# A minibinder against Drosophila janus-B-like protein

The target was the sex-regulated protein janus-B-like from Drosophila.

Target sequence: MCFVRLQTSLRIASNQILRCASQSPGKVLITTPKVAITDGSLNYLLVSIYIHGETLFARTLVRGHKDSHKSLFENFKNDMAEVGLCTKPLGGGMMEVNDKARTIKIKGACQTFGKADHYKAKEILKSFKKYENYKISVRS

Starting binder sequence: SEEERRRIFRRIMRQMRILLRLAETDEELKRVAELFVDAMRKAFGIHLDKEKLLEELRREKAQ

Computed backbone of the complex, before any changes:
Amino acid sequence: MCFVRLQTSLRIASNQILRCASQSPGKVLITTPKVAITDGSLNYLLVSIYIHGETLFARTLVRGHKDSHKSLFENFKNDMAEVGLCTKPLGGGMMEVNDKARTIKIKGACQTFGKADHYKAKEILKSFKKYENYKISVRS
Amino acid sequence: SEEERRRIFRRIMRQMRILLRLAETDEELKRVAELFVDAMRKAFGIHLDKEKLLEELRREKAQ
Repeated sequence: MCFVRLQTSLRIASNQILRCASQSPGKVLITTPKVAITDGSLNYLLVSIYIHGETLFARTLVRGHKDSHKSLFENFKNDMAEVGLCTKPLGGGMMEVNDKARTIKIKGACQTFGKADHYKAKEILKSFKKYENYKISVRS
Repeated sequence: SEEERRRIFRRIMRQMRILLRLAETDEELKRVAELFVDAMRKAFGIHLDKEKLLEELRREKAQ
């Protein structure tokens, strides 16, 4: 009977839509890690993410990669846009991450997006479980 | 105006309830608490105690 098969298909599609709702902008906003950096010499950015039109509910994140500051931001922006999050660059600099010595040195500026608040970056890093026992310094 | 402040507060409360419904882990609840504390500070200059708020959110999720 066509009606029974159609109803079953709609129920299956509805279940898939409900599971995909776990990827909503709000869910990504609260699950996105506040820090993503690797060992070594990195370019870093402070970035803001928020649901479009909801700037009061914004998070500030640390992102670092060996790529240029521009590429780092564009890749991050594109990833967030796919899940419905807006982004804003808050400035950048450089980090020297040494996982063996448990040290991070924060310095410099990003020519494209300006100089980040390095002390804000340090605060965010110290609040992240992996780095809570690291010696983190800001260099002029 | 006072009416605009009430609208902003209702919007903050609506958004917080949406995020609270989406939160499934304690780490996600911490993020909701942080977002709400920051929103209240930005909108009204009100400095809430994040740890007290988080404990209230934990109780609400347990119901």

Nothing was measured in a laboratory: every structure and every effect was a computed prediction.

## The two helices facing target I30 and F57

In trial 1, V32M in the binder's second helix gave a lower predicted affinity than the starting design, which remained the current lead. Valine had packed against target I30, whereas methionine only grazed it. Binder M16 gained a contact with target F57, but this apparently did not make up for the looser fit.

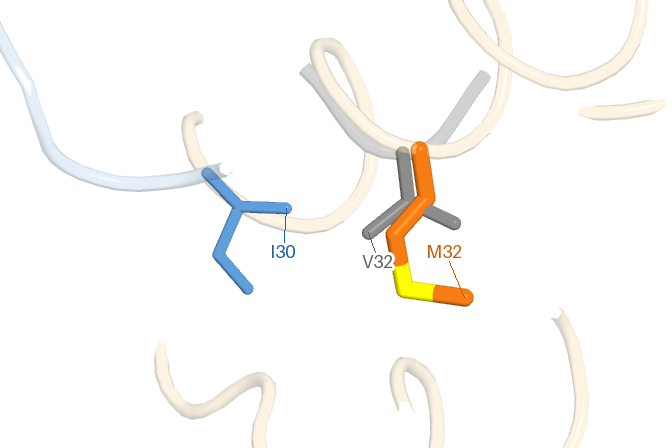
Binder mutation V32M beside target I30, with the old side chain in gray, the new one in orange and the target in blue. The close-ups each come from a single predicted structure, whose polar contacts are dashed; the text counts only contacts that most of the models share.

When introduced into the first helix in trial 2, Q15R had little effect on predicted binding and was not kept. Glutamine had rested against target E54 and F57. Arginine retained F57, reached target I51 and formed a salt bridge with E54, but binder R11 lost its own bridge to that glutamate. One ion pair seemed simply to have replaced another.

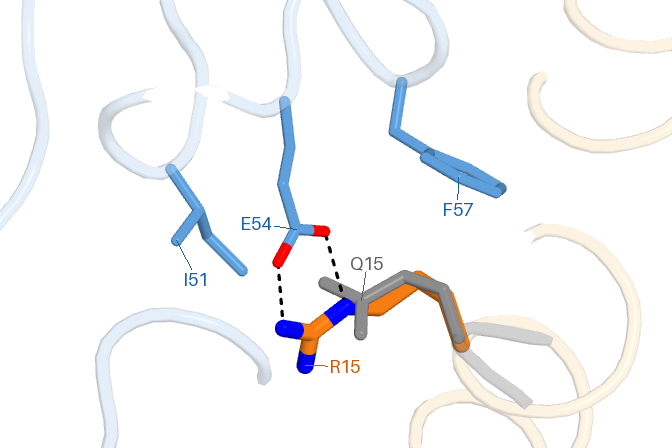
Binder mutation Q15R with target I51, E54 and F57.

Following V32Y in trial 3, the target was predicted to be bound far worse than by the current lead. The variant could not be placed reliably, so its contacts were unknown. A rigid aromatic ring may have been too bulky for the space where valine met target I30.

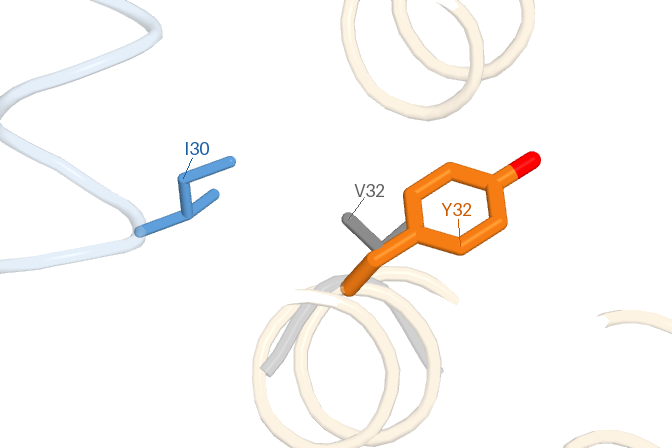
Binder mutation V32Y, laid onto the earlier design's pose, beside target I30.

Introduced into the second helix in trial 4, A39V compromised the modelled affinity. Valine touched target L56 and F57 as alanine had, but binder K42 and A43 both lost contact with L56, and binder L19 with target I30. The larger, branched side chain probably held the surrounding surfaces apart.

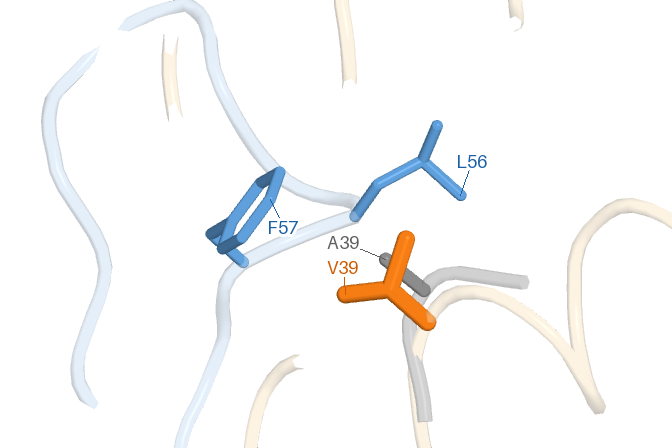
Binder mutation A39V with target L56 and F57.

In trial 5, L35I, one turn earlier in the same helix, impaired predicted binding. Leucine had spanned target L29, F57, A58 and R59, and isoleucine kept all but A58. Since the two side chains are alike in size and hydrophobicity, the loss suggested that this site was sensitive to where the chain branched.

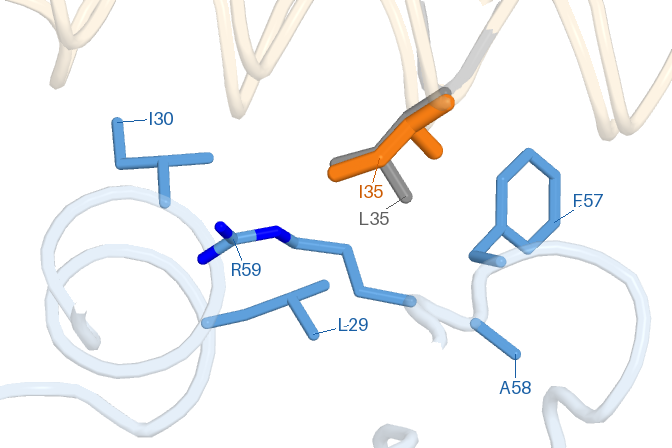
Binder mutation L35I among target L29, I30, F57, A58 and R59.

After M16L in trial 6, the target was expected to be bound about as well as by the current lead. At this first-helix position, methionine and leucine each only brushed target F57, so there was probably little packing at stake. Methionine was retained.

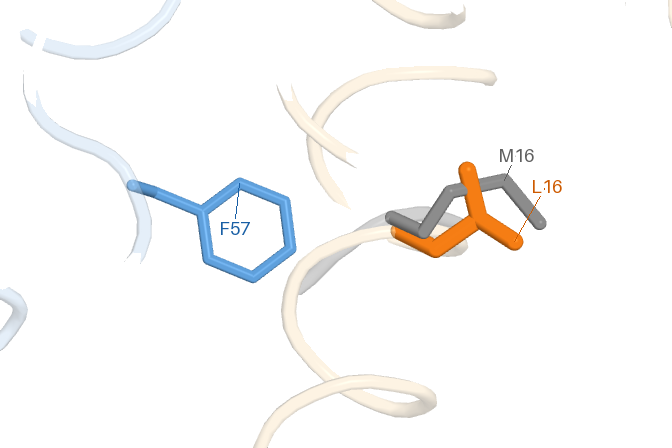
Binder mutation M16L near target F57.

Placed in the first helix in trial 7, I12R gave a severely reduced predicted affinity. Isoleucine had lain against target L56 and F57, and with arginine no dependable arrangement of the complex emerged. The likely cause was the cost of pressing a charged group against two hydrophobic side chains. The starting design was still the current lead.

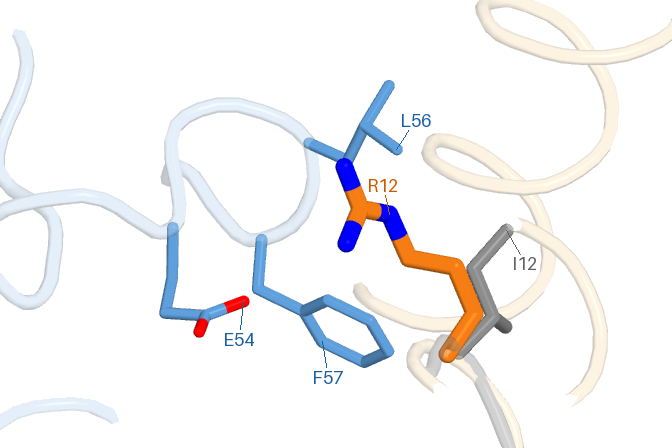
Binder mutation I12R, laid onto the earlier design's pose, with target E54, L56 and F57.

## The second helix opposite target I30 and R59

When introduced in trial 8, R31N improved predicted binding, and this variant became the current lead. The arginine had packed against target I30 and R59, bringing its positive charge close to that of R59. Asparagine preserved both contacts and added a hydrogen bond to the backbone of I30, while binder E34 gained a salt bridge with target K34. Relief of repulsion and the new polar contacts could each have contributed, and this one mutation did not separate them.

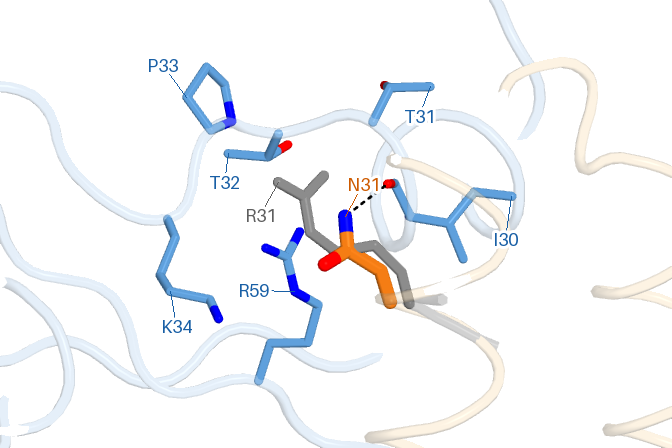
Binder mutation R31N with target I30, T31, T32, P33, K34 and R59.

Following L35H in trial 9, the target was predicted to be bound far more weakly than by the current lead. No trustworthy model of the complex was obtained. Histidine's flat, polar ring was presumably a poor substitute for leucine against target L29, F57 and A58. Together with L35I, this suggested a need for both hydrophobicity and a particular shape.

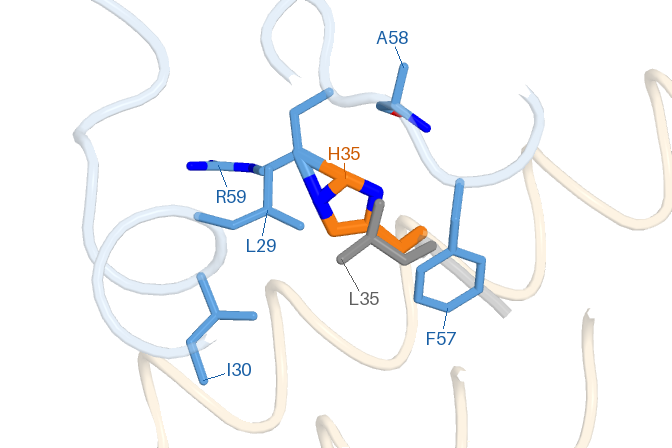
Binder mutation L35H among target L29, I30, F57, A58 and R59.

In trial 10, V32M, now introduced alongside N31, left the computed affinity about the same and was not kept. This time methionine packed against target I30 as valine did. Binder M16 again reached target F57, and binder E28 exchanged its packing against target T31 for a hydrogen bond. The preserved I30 contact may explain the contrast with trial 1: whether a flexible side chain fitted here seemed to depend on its neighbours.

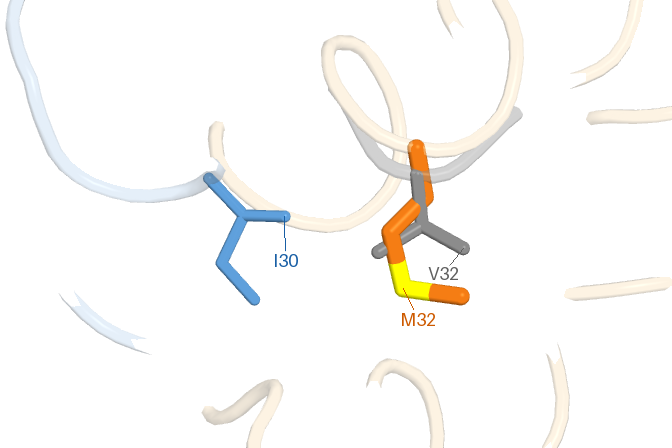
Binder mutation V32M next to target I30.

## Around the binder's loop and target K27

When introduced into the loop between the helices in trial 11, A23L impaired predicted binding. Alanine had made only glancing contact with target I30, and leucine did no more than skim K27 and I30. The binder shifted on the target, and its E28 gained a hydrogen bond to target T31. The extra bulk may have displaced the binder without supplying useful packing.

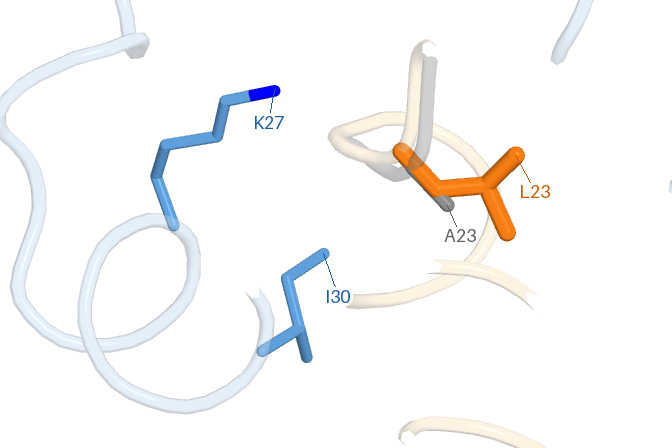
Binder mutation A23L near target K27 and I30, with the old binder laid onto the new pose.

With E24S in trial 12, the target was expected to be bound about as well as before, and the current lead stood. The loop glutamate's salt bridge to target K27 became a hydrogen bond from serine, and binder Q15 lost contact with target E54. A neutral polar partner for the lysine appeared sufficient at this position.

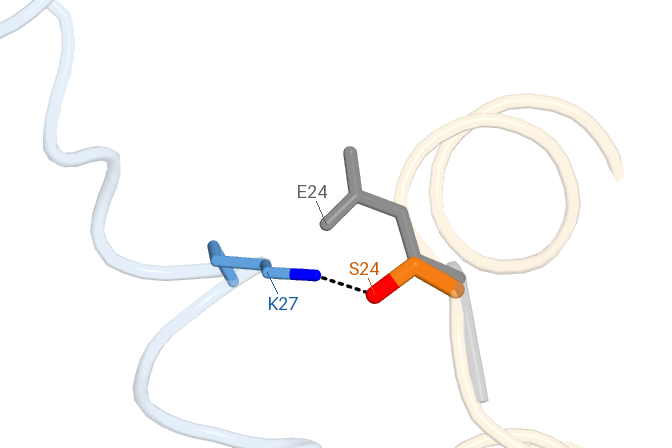
Binder mutation E24S beside target K27.

Introduced at the end of the first helix in trial 13, L22D lowered the predicted affinity. The backbone hydrogen bond to target K27 survived, but leucine's packing against G26 and K27 disappeared, as did that of binder N31 against target R59. Aspartate formed no salt bridge with the nearby lysine, which suggested that this position served mainly to supply nonpolar surface.

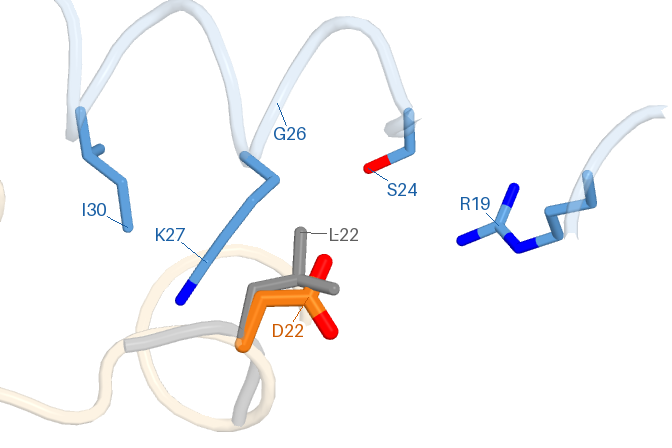
Binder mutation L22D with target R19, S24, G26, K27 and I30.

## The margins of the second helix

In trial 14, K30R had no appreciable effect on predicted binding and was set aside. Neither lysine nor arginine made a persistent contact with the target. The result was consistent with an exchange that preserved charge outside the contact surface.

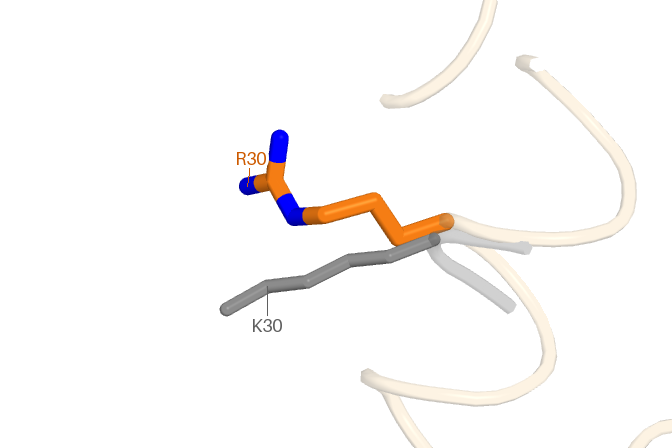
Binder mutation K30R, with no target residue close enough to be drawn.

Following K42T in trial 15, the target was predicted to be bound about as well as by the current lead, so lysine stayed. Threonine packed against target L56 as lysine had, suggesting that neither length nor positive charge was essential. Elsewhere, binder E28 traded packing for a hydrogen bond at target T31, and binder Q15 lost contact with target E54.

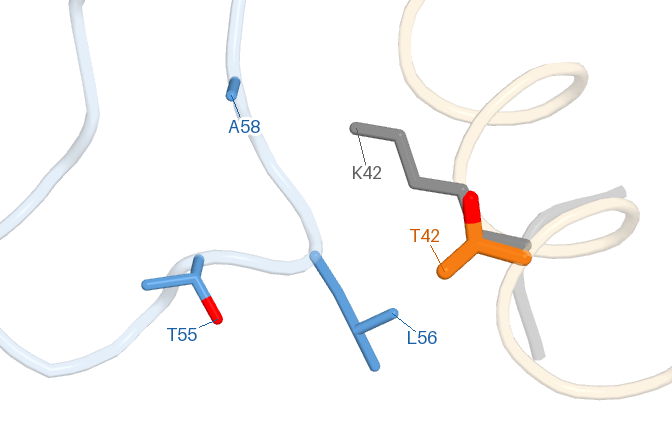
Binder mutation K42T with target T55, L56 and A58.

## The first helix opposite target G26 and F57

Introduced in trial 16, L19F gave an improved predicted affinity and joined R31N in the current lead. In the preceding design, leucine had touched only target G26 and F57, whereas phenylalanine also reached L29 and I30. The broader ring probably filled more of the hydrophobic space between the target's helix and its F57 loop. Binder E28 also gained a hydrogen bond to target T31, while binder Q15 and A43 lost their contacts with target E54 and L56, respectively.

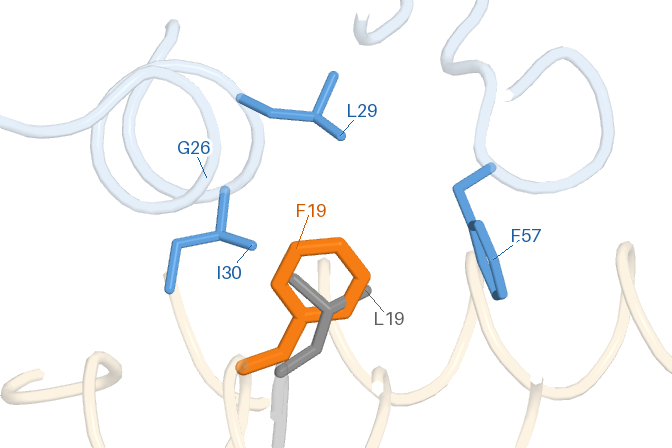
Binder mutation L19F among target G26, L29, I30 and F57.

When introduced one turn away in trial 17, Q15M left modelled binding essentially unchanged and was not adopted. Glutamine and methionine both lay against target F57, and the more hydrophobic side chain found no additional partner.

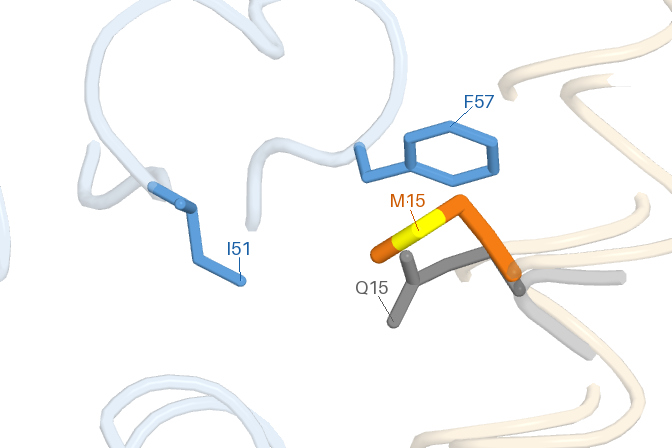
Binder mutation Q15M with target I51 and F57.

## The interface as a whole

The best design carried two mutations, R31N and L19F, and was predicted to bind far better than the starting design, with a confidently modelled interface.

Final binder sequence: SEEERRRIFRRIMRQMRIFLRLAETDEELKNVAELFVDAMRKAFGIHLDKEKLLEELRREKAQ

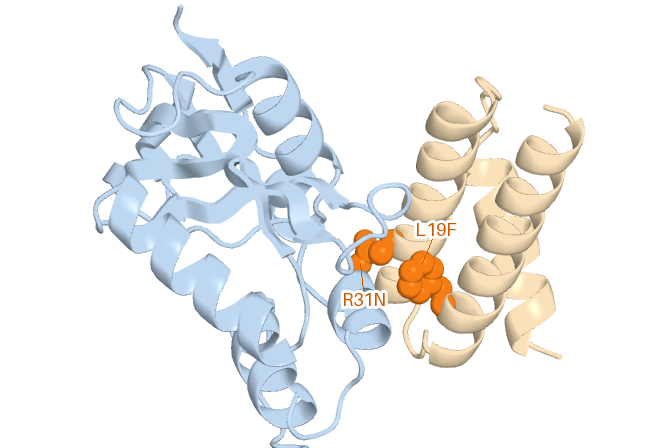
The whole final complex, with the target in pale blue, the binder in pale orange and the side chains changed by L19F and R31N as orange spheres.

The predictions favored a closely fitted hydrophobic face over target L29, I30, L56 and F57. On the binder, that meant isoleucine at 12, an aromatic ring at 19, leucine at 35 and a small alanine at 39, with L22 covering target G26 and K27. Valine suited position 32, where methionine was tolerated only alongside N31.

Around this face, the predictions favored complementary polar groups. In the final model, binder N31 hydrogen-bonded to target R59 and the backbone of I30. Salt bridges linked binder R11 to target E54, binder E24 and E28 to target K27, and binder E34 to target K34. Binder positions 15, 16, 24, 30 and 42 accepted the substitutions tried, without clear benefit.

The features to avoid in the binder, according to these predictions, were arginine at 31 beside target R59, charged or polar replacements at 12, 22 and 35, altered branching at 35, a large ring at 32, and added bulk at 23 or 39.